The target is Ribonuclease TUDOR 1 from Arabidopsis thaliana, specifically a TNase-like domain.

Target sequence: RRIPAVVEYVLSGHRFKLYIPKITCSIAFSFSGVRCPGRGEPYSEEAISVMRRRIMQRDVEIEVETVDRTGTFLGSMWESRTNVATVLLEAGLAKMQTSFGADRIAEAHLLEQAERSAKNQKLKIWEN

Starting minibinder sequence: GRFKEEIFRAIKEGLRLDKTGRSPLAEDFLKQLLKIYQTFRDNFDRLSDGERQAYINALKEVVKKVEENQ

Here is the predicted structure of the unmutated complex.
Amino acid sequence: RRIPAVVEYVLSGHRFKLYIPKITCSIAFSFSGVRCPGRGEPYSEEAISVMRRRIMQRDVEIEVETVDRTGTFLGSMWESRTNVATVLLEAGLAKMQTSFGADRIAEAHLLEQAERSAKNQKLKIWEN
Amino acid sequence: GRFKEEIFRAIKEGLRLDKTGRSPLAEDFLKQLLKIYQTFRDNFDRLSDGERQAYINALKEVVKKVEENQ
């Protein structure tokens, strides 16, 4: 079930602060099973810039899967019907986490395809 | 702390159950859960241990209702 949200802040390529208008609540949110490079690592700032241009202050839809032990909600996000994590994965700006469990990630096969495409083209994170 | 760990465990269970169930509460389930959590989170430092537990118990009751309607 997807719910409307507004992206208040982009904290990393995969972590955000979201406002949920129907509840008048802000939450910490991260993609399920998708990680961008950490602070100080190559491509970290580029991933943040891509996400700011795509979703900052925009209406998005989210689906909440779980919450982690720090209170960050984990799930998936769509903007204009596009699964936003595919944008990062296709560009080589994120990786899927194999340990998370594909059955707990919405559209996992779509995300895997996007990551495989970036790997095959040796984009960014995959440039070796 | 233990109060935050406990409420996150309850939230995680509620989210798991919501994915599998067709409860009369399902339309408002996430709203109820997040409103309780928001109040707990935003006032945590001002709440007594008894009040913290009361919010956790209220959230657990919402989760229990979802489970009972599975």
């Amino acid at each position: 079930r997807r719910i409307p949200a507004v992206v208040e802040y982009v904290l990393s390529g995969h972590r955000f602060k979201l406002y949920i208008p129907k509840i008048t609540c802000s939450i910490a949110f991260s993609f399920s099973g998708v990680r961008c490079p950490g602070r100080g690592e190559p491509y970290s700032e580029e991933a943040i810039s891509v996400m700011r241009r795509r979703i900052m202050q925009r209406d998005v839809e989210i689906e909440v899967e779980t919450v982690d032990r720090t209170g960050t909600f984990l799930g998936s996000m769509w903007e204009s019907r596009t699964n936003v994590a595919t944008v990062l994965l296709e560009a080589g700006l994120a990786k899927m986490q194999t340990s998370f469990g594909a059955d707990r990630i919405a559209e996992a096969h779509l995300l895997e395809q996007a990551e495989r495409s970036a790997k095959n083209q040796k984009l960014k994170i995959w440039e070796n | 702390g233990r109060f935050k760990e406990e409420i996150f465990r309850a939230i995680k269970e509620g989210l798991r159950l919501d994915k599998t169930g067709r409860s009369p509460l399902a339309e408002d389930f996430l709203k109820q859960l997040l409103k309780i959590y928001q109040t707990f989170r935003d006032n945590f430092d001002r709440l007594s241990d008894g009040e913290r537990q009361a919010y956790i118990n209220a959230l657990k009751e919402v989760v229990k209702k979802v489970e009972e309607n599975q």

All structures and binding effects here are computed predictions, and experiments might show something different.

## Variant 1: Y37L/R41L

It would seem that Y37L/R41L leaves predicted affinity far lower. In helix 2 of the starting binder, Y37 rests against target F73 and R41 hydrogen-bonds to the backbone of target S26. Leucine offers neither an aromatic ring nor a side-chain hydrogen bond, but the variant cannot be placed reliably and neither edit can be blamed alone. The start remains the parent sequence, the best design so far and the basis for the next variant.

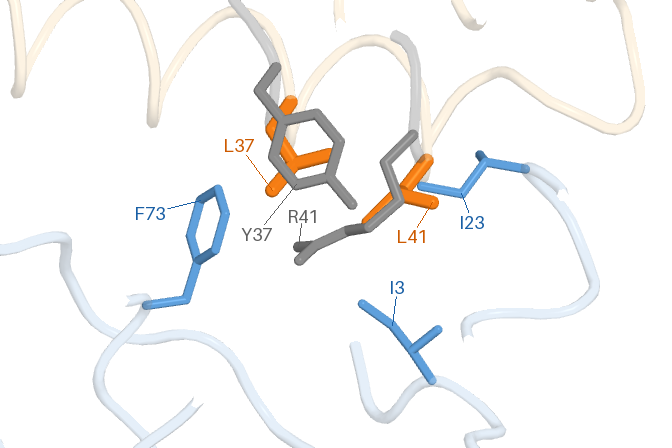
Y37L/R41L near target I3, I23 and F73, with the old binder laid onto the new pose, old side chains in gray, new ones in orange and target residues in blue. Here and below, any dashes link polar atoms that lie close in one sampled model; the description keeps to bonds found in a majority of the models.

## Variant 2: I11F/K19Y

Variant I11F/K19Y gives a large predicted affinity loss. In binder helix 1, I11 fits against target V67 and F73, while K19 forms a salt bridge with target E65. Added bulk or lost charge could be responsible, though the new pose is too uncertain to tell.

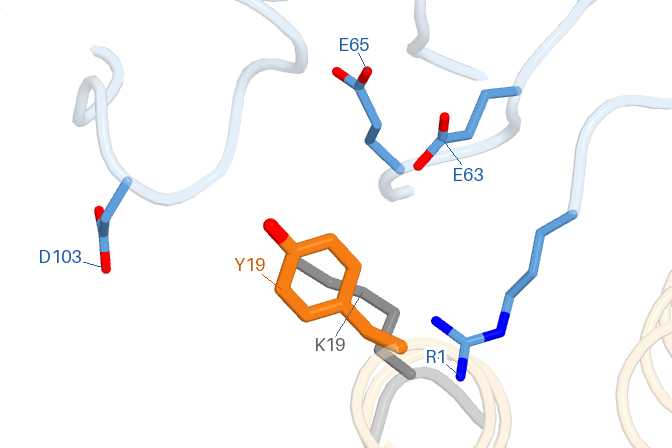
K19Y with target R1, E63, E65 and D103.

## Variant 3: K19H

K19H leaves the binder's modelled hold far looser than that of the parent sequence. No dependable pose emerges, but this single edit shows that position 19 matters. Histidine is shorter than lysine and mostly uncharged, so it probably suits the area around acidic target E65 poorly.

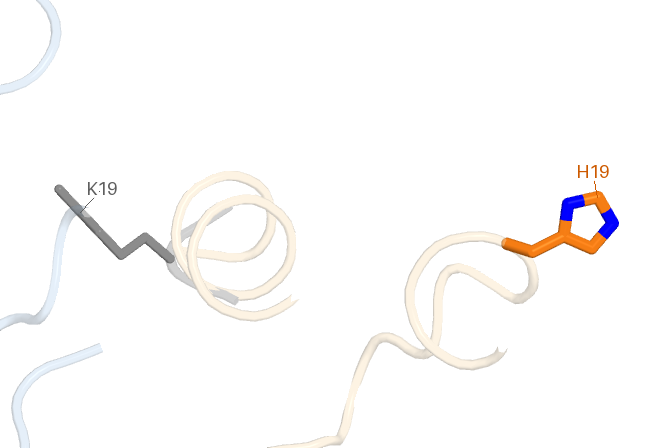
K19H, with the old binder laid onto the new pose and no target residue close enough to draw.

## Variant 4: I11A/L34I

The thing to know about I11A/L34I is that it leaves the predicted interaction about the same. Binder A11 loses target F73 and only grazes V67, while I34 in helix 2 keeps the leucine's contacts with target I23 and F73. A large side chain at position 11 appears dispensable, at least in this pairing. As with any tie, the parent sequence stays.

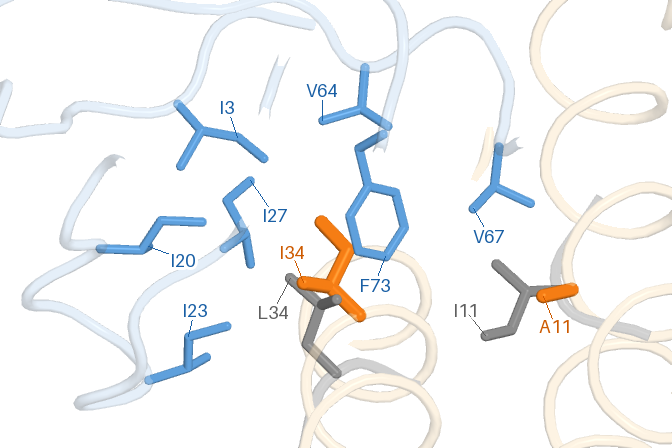
I11A/L34I among target residues including I23, V67 and F73.

## Variant 5: K31L

The predicted affinity conferred by K31L exceeds that of the parent sequence. In binder helix 2, K31 touches only target I23, whereas L31 reaches target I3, K22 and I23. Leucine plausibly covers this largely nonpolar patch better, and it removes a positive charge near target K22. Elsewhere, binder E5 gains a salt bridge with target R69, and binder F8 shifts from target T70 and G71 to V67 and D68. K31L is carried forward.

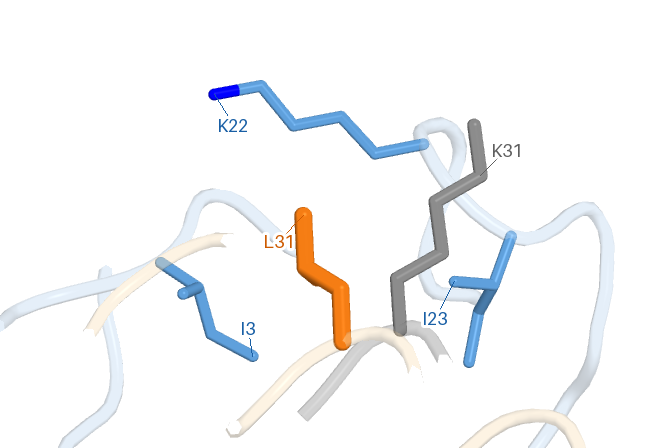
K31L with target I3, K22 and I23.

## Variant 6: K12Y

K12Y seems to leave computed affinity about where it was. In binder helix 1, K12 skims target T66 and V67, and the tyrosine settles against V67. Meanwhile binder K19 trades its salt bridge with target E65 for contacts with target R104. The changes may offset each other, or simply matter little.

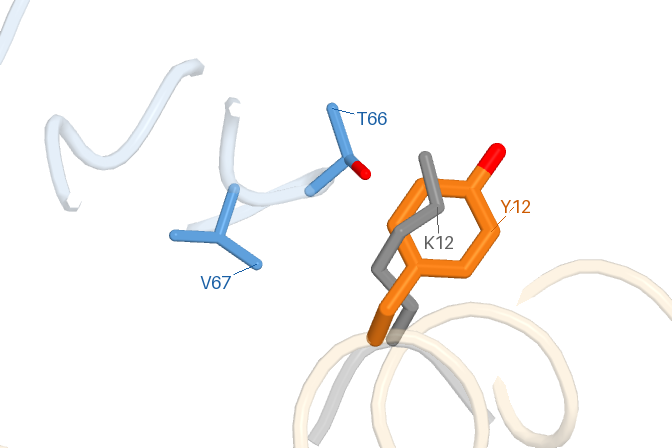
K12Y beside target T66 and V67.

## Variant 7: K19R

Variant K19R comes out near parity in predicted affinity. Arginine keeps the salt bridge with target E65, loses a backbone hydrogen bond to target R1 and gains a hydrogen bond to the backbone of target D103. It also sits near the like charge of target R104. Unlike histidine, it remains long and positive, which may be why it is tolerated.

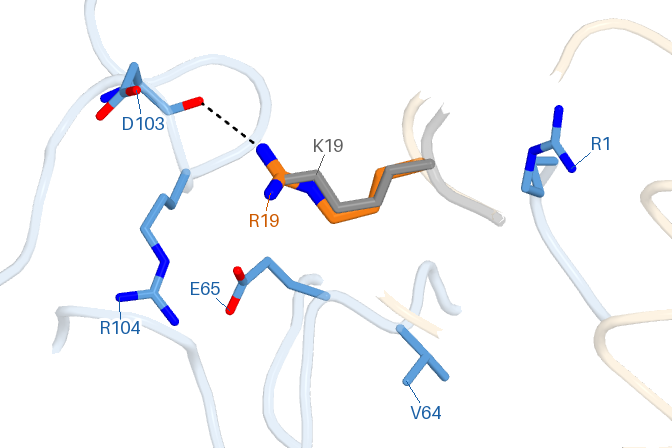
K19R with target R1, V64, E65, D103 and R104.

## Variant 8: T39D

T39D leaves the binder's expected hold essentially as it was. T39, in binder helix 2, only brushes target C25, and aspartate finds no lasting partner. The position seems too peripheral for the new charge to count.

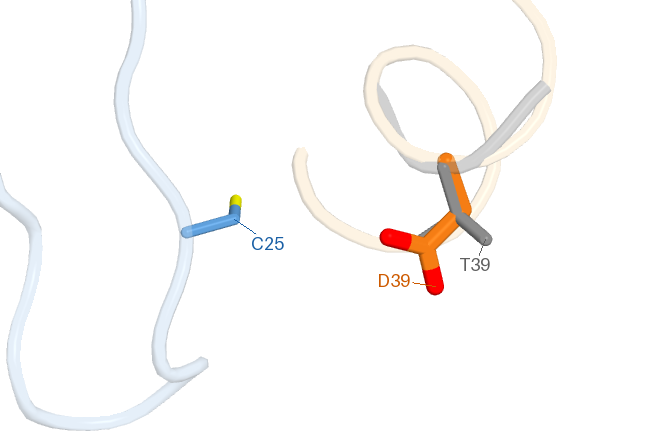
T39D near target C25.

## Variant 9: K35W

The point about K35W is that it has little effect on modelled binding strength. In binder helix 2, K35 lies against target I23 and hydrogen-bonds to that residue's backbone and to target T24. Tryptophan keeps only the packing, so those bonds are probably dispensable or compensated, perhaps by a new salt bridge from binder E27 to target R1.

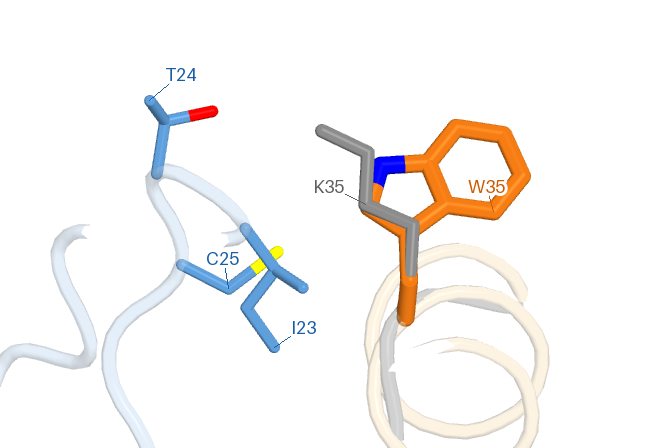
K35W with target I23, T24 and C25.

## Variant 10: I7A/L34I

The computed affinity of I7A/L34I slightly exceeds that of the parent sequence. Position 7, in binder helix 1, has no persistent target contact before or after. Binder L34 touches only target F73 in this parent sequence, and I34 adds target I23. Isoleucine's different branching may fit better here, but neither edit is tested alone, and L34I brings no gain alongside I11A in variant 4. Both I7A and L34I are carried forward.

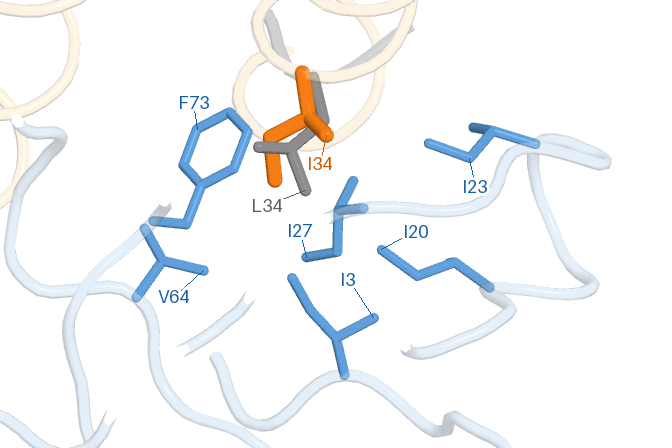
L34I among target I3, I20, I23, I27, V64 and F73.

## Variant 11: R41F

It appears that R41F leaves predicted affinity roughly unchanged. Binder R41 now hydrogen-bonds to the backbone of target T70, and phenylalanine instead lies along the target's R69, T70 and G71. Packing may substitute for the polar bond, although contacts also shift along binder helix 1.

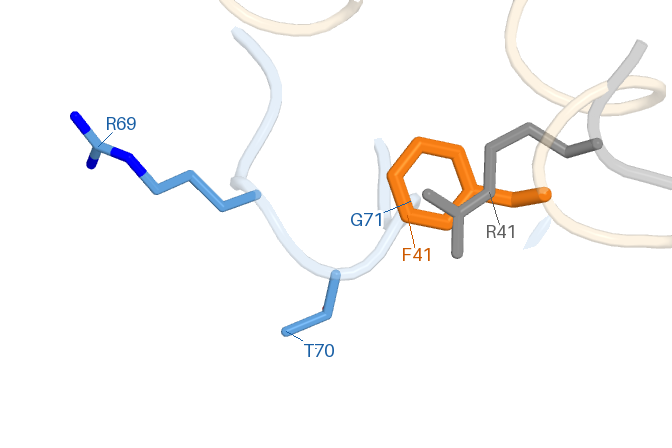
R41F with target R69, T70 and G71.

## Variant 12: K19R/R41N

Variant K19R/R41N yields approximate parity in modelled affinity. Binder R19 still touches target E65, without the salt bridge, and hydrogen-bonds to the backbone of target R104 despite their like charges. The short N41 gives up the bond to target T70 and scarcely reaches G71. Neither lost interaction looks essential.

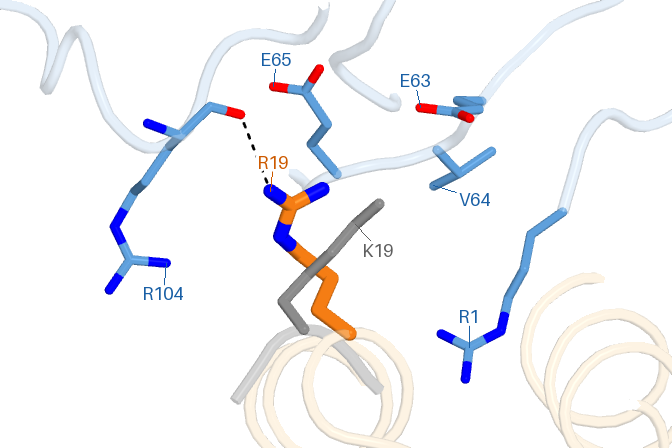
K19R with target R1, E63, V64, E65 and R104.

## Variant 13: K19S/Y37L

K19S/Y37L loosens the binder's predicted hold relative to the parent sequence. Serine loses the lysine's packing and salt bridge with target E65, while binder L37 still meets target F73 as the tyrosine does. Losing the long, positive side chain is a plausible cause, consistent with K19H, but Y37L may contribute too.

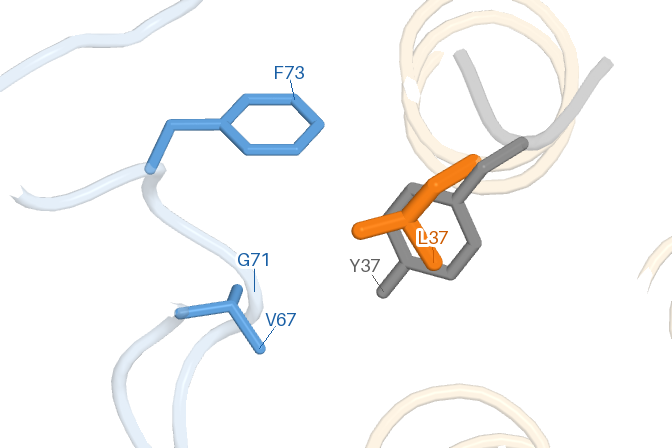
Y37L with target V67, G71 and F73.

## Variant 14: P24Q

What to know about P24Q is that it leaves computed binding strength much the same. P24, in the binder loop between helices 1 and 2, has no stable target contact, and glutamine makes only glancing contact with target R1. New salt bridges from binder K19 and R22 to target E63 bring no evident benefit.

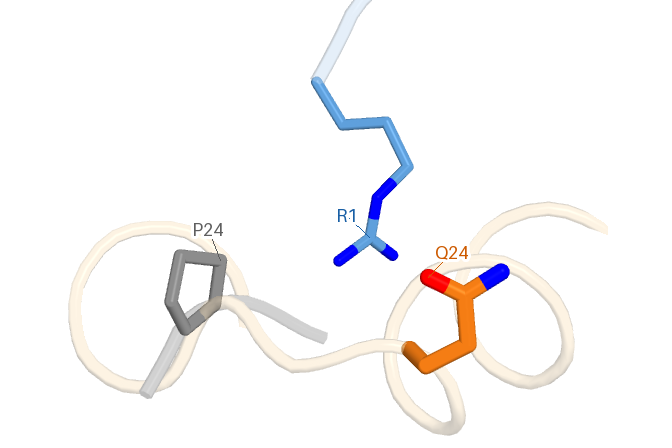
P24Q near target R1, with the old binder laid onto the new pose.

## Variant 15: G21L

The affinity expected from G21L surpasses that of the parent sequence. In the same binder loop, G21 has no lasting target contact, whereas L21 makes a backbone hydrogen bond to target R1. That arginine also gains a salt bridge with binder D18 and packing from binder A26. Since leucine's side chain cannot hydrogen-bond, it may act by favoring a loop shape that fits around target R1. G21L is carried forward.

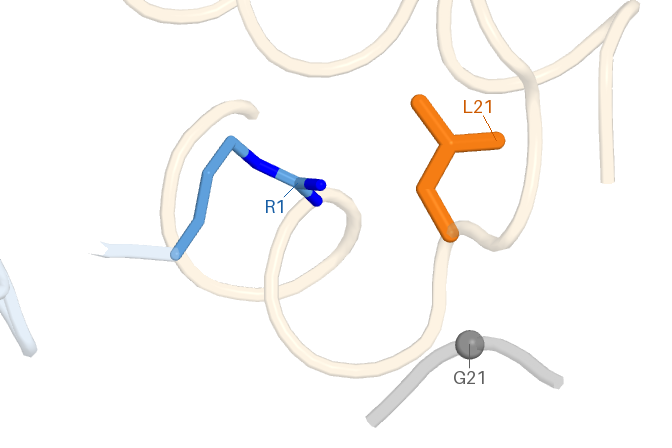
G21L near target R1, with the old binder laid onto the new pose.

## Variant 16: K35I

K35I would seem to leave predicted affinity about level. Isoleucine stays against target I23 but loses the lysine's hydrogen bonds to the I23 backbone and target T24. As with tryptophan, nonpolar contact appears sufficient here.

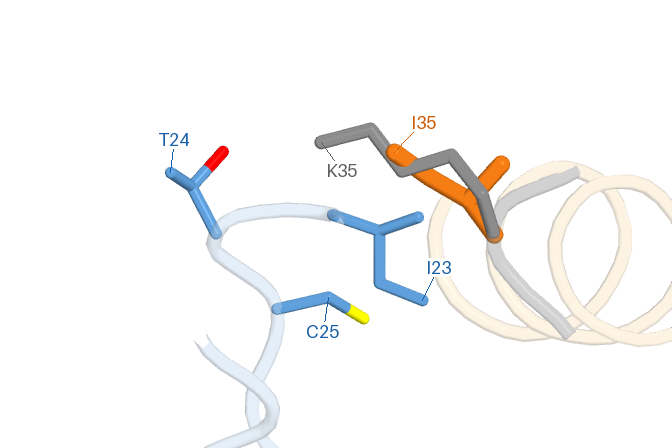
K35I with target I23, T24 and C25.

## Variant 17: F8G/R41F

Variant F8G/R41F brings a slight predicted affinity loss. In binder helix 1, F8 covers target V67, D68 and R69, while glycine hardly reaches V67, and the salt bridge from binder E5 to target R69 disappears. Binder F41 replaces the hydrogen bond to target T70 with packing against T70 and G71. Because R41F alone is neutral in an earlier parent sequence, F8G is the likelier cause, through lost packing or a less stable helix.

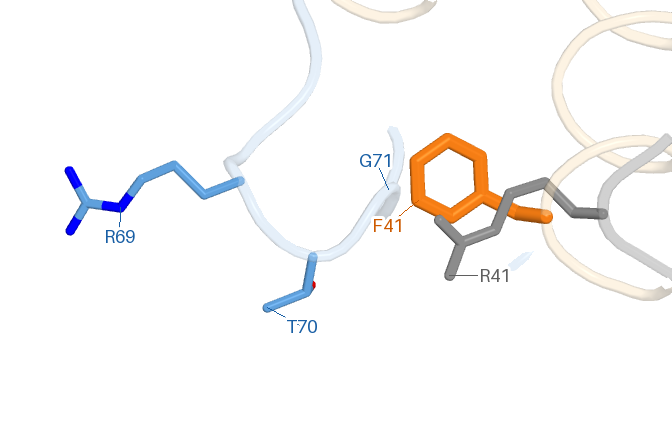
R41F beside target R69, T70 and G71.

## The final design and what the target favors

The best design carries I7A/G21L/K31L/L34I and is predicted to bind far better than the start, with a confidently modelled interface.

Final sequence: GRFKEEAFRAIKEGLRLDKTLRSPLAEDFLLQLIKIYQTFRDNFDRLSDGERQAYINALKEVVKKVEENQ

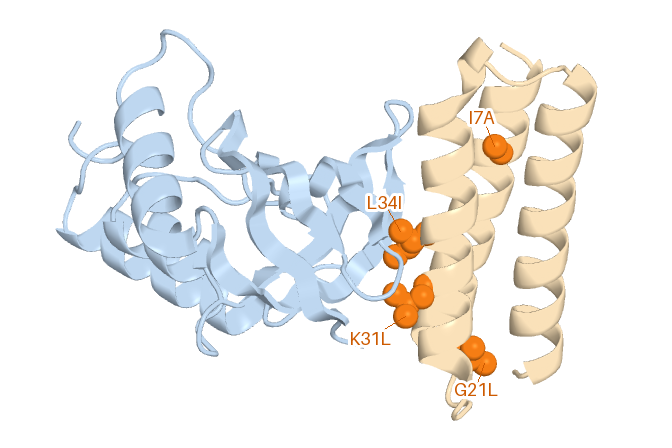
The whole final complex, with the target in pale blue, the binder in pale orange and side chains that differ from the start as orange spheres.

The predictions favor a nonpolar face spread across two helices. Binder F8, I11 and L15 cover the target surface around V67, while binder L30, L31, I34 and Y37 cover target I3, I23 and F73. Leucine is preferred to lysine at position 31, and the case for isoleucine at 34 is weaker because it rests on a paired edit.

Beside that face, the predictions favor leucine over glycine at binder position 21, where the loop and D18 engage target R1. They also favor a long, positive side chain at binder position 19, although its salt bridge with target E65 can come and go without cost. Binder positions 12, 24, 35, 39 and 41 tolerate the single edits tried, without gain.

The clearest thing to avoid is histidine at position 19. Tyrosine or serine there, glycine at 8, phenylalanine at 11 and leucine at 37 or 41 also deserve caution, though each appears only within a pair of edits predicted to weaken binding.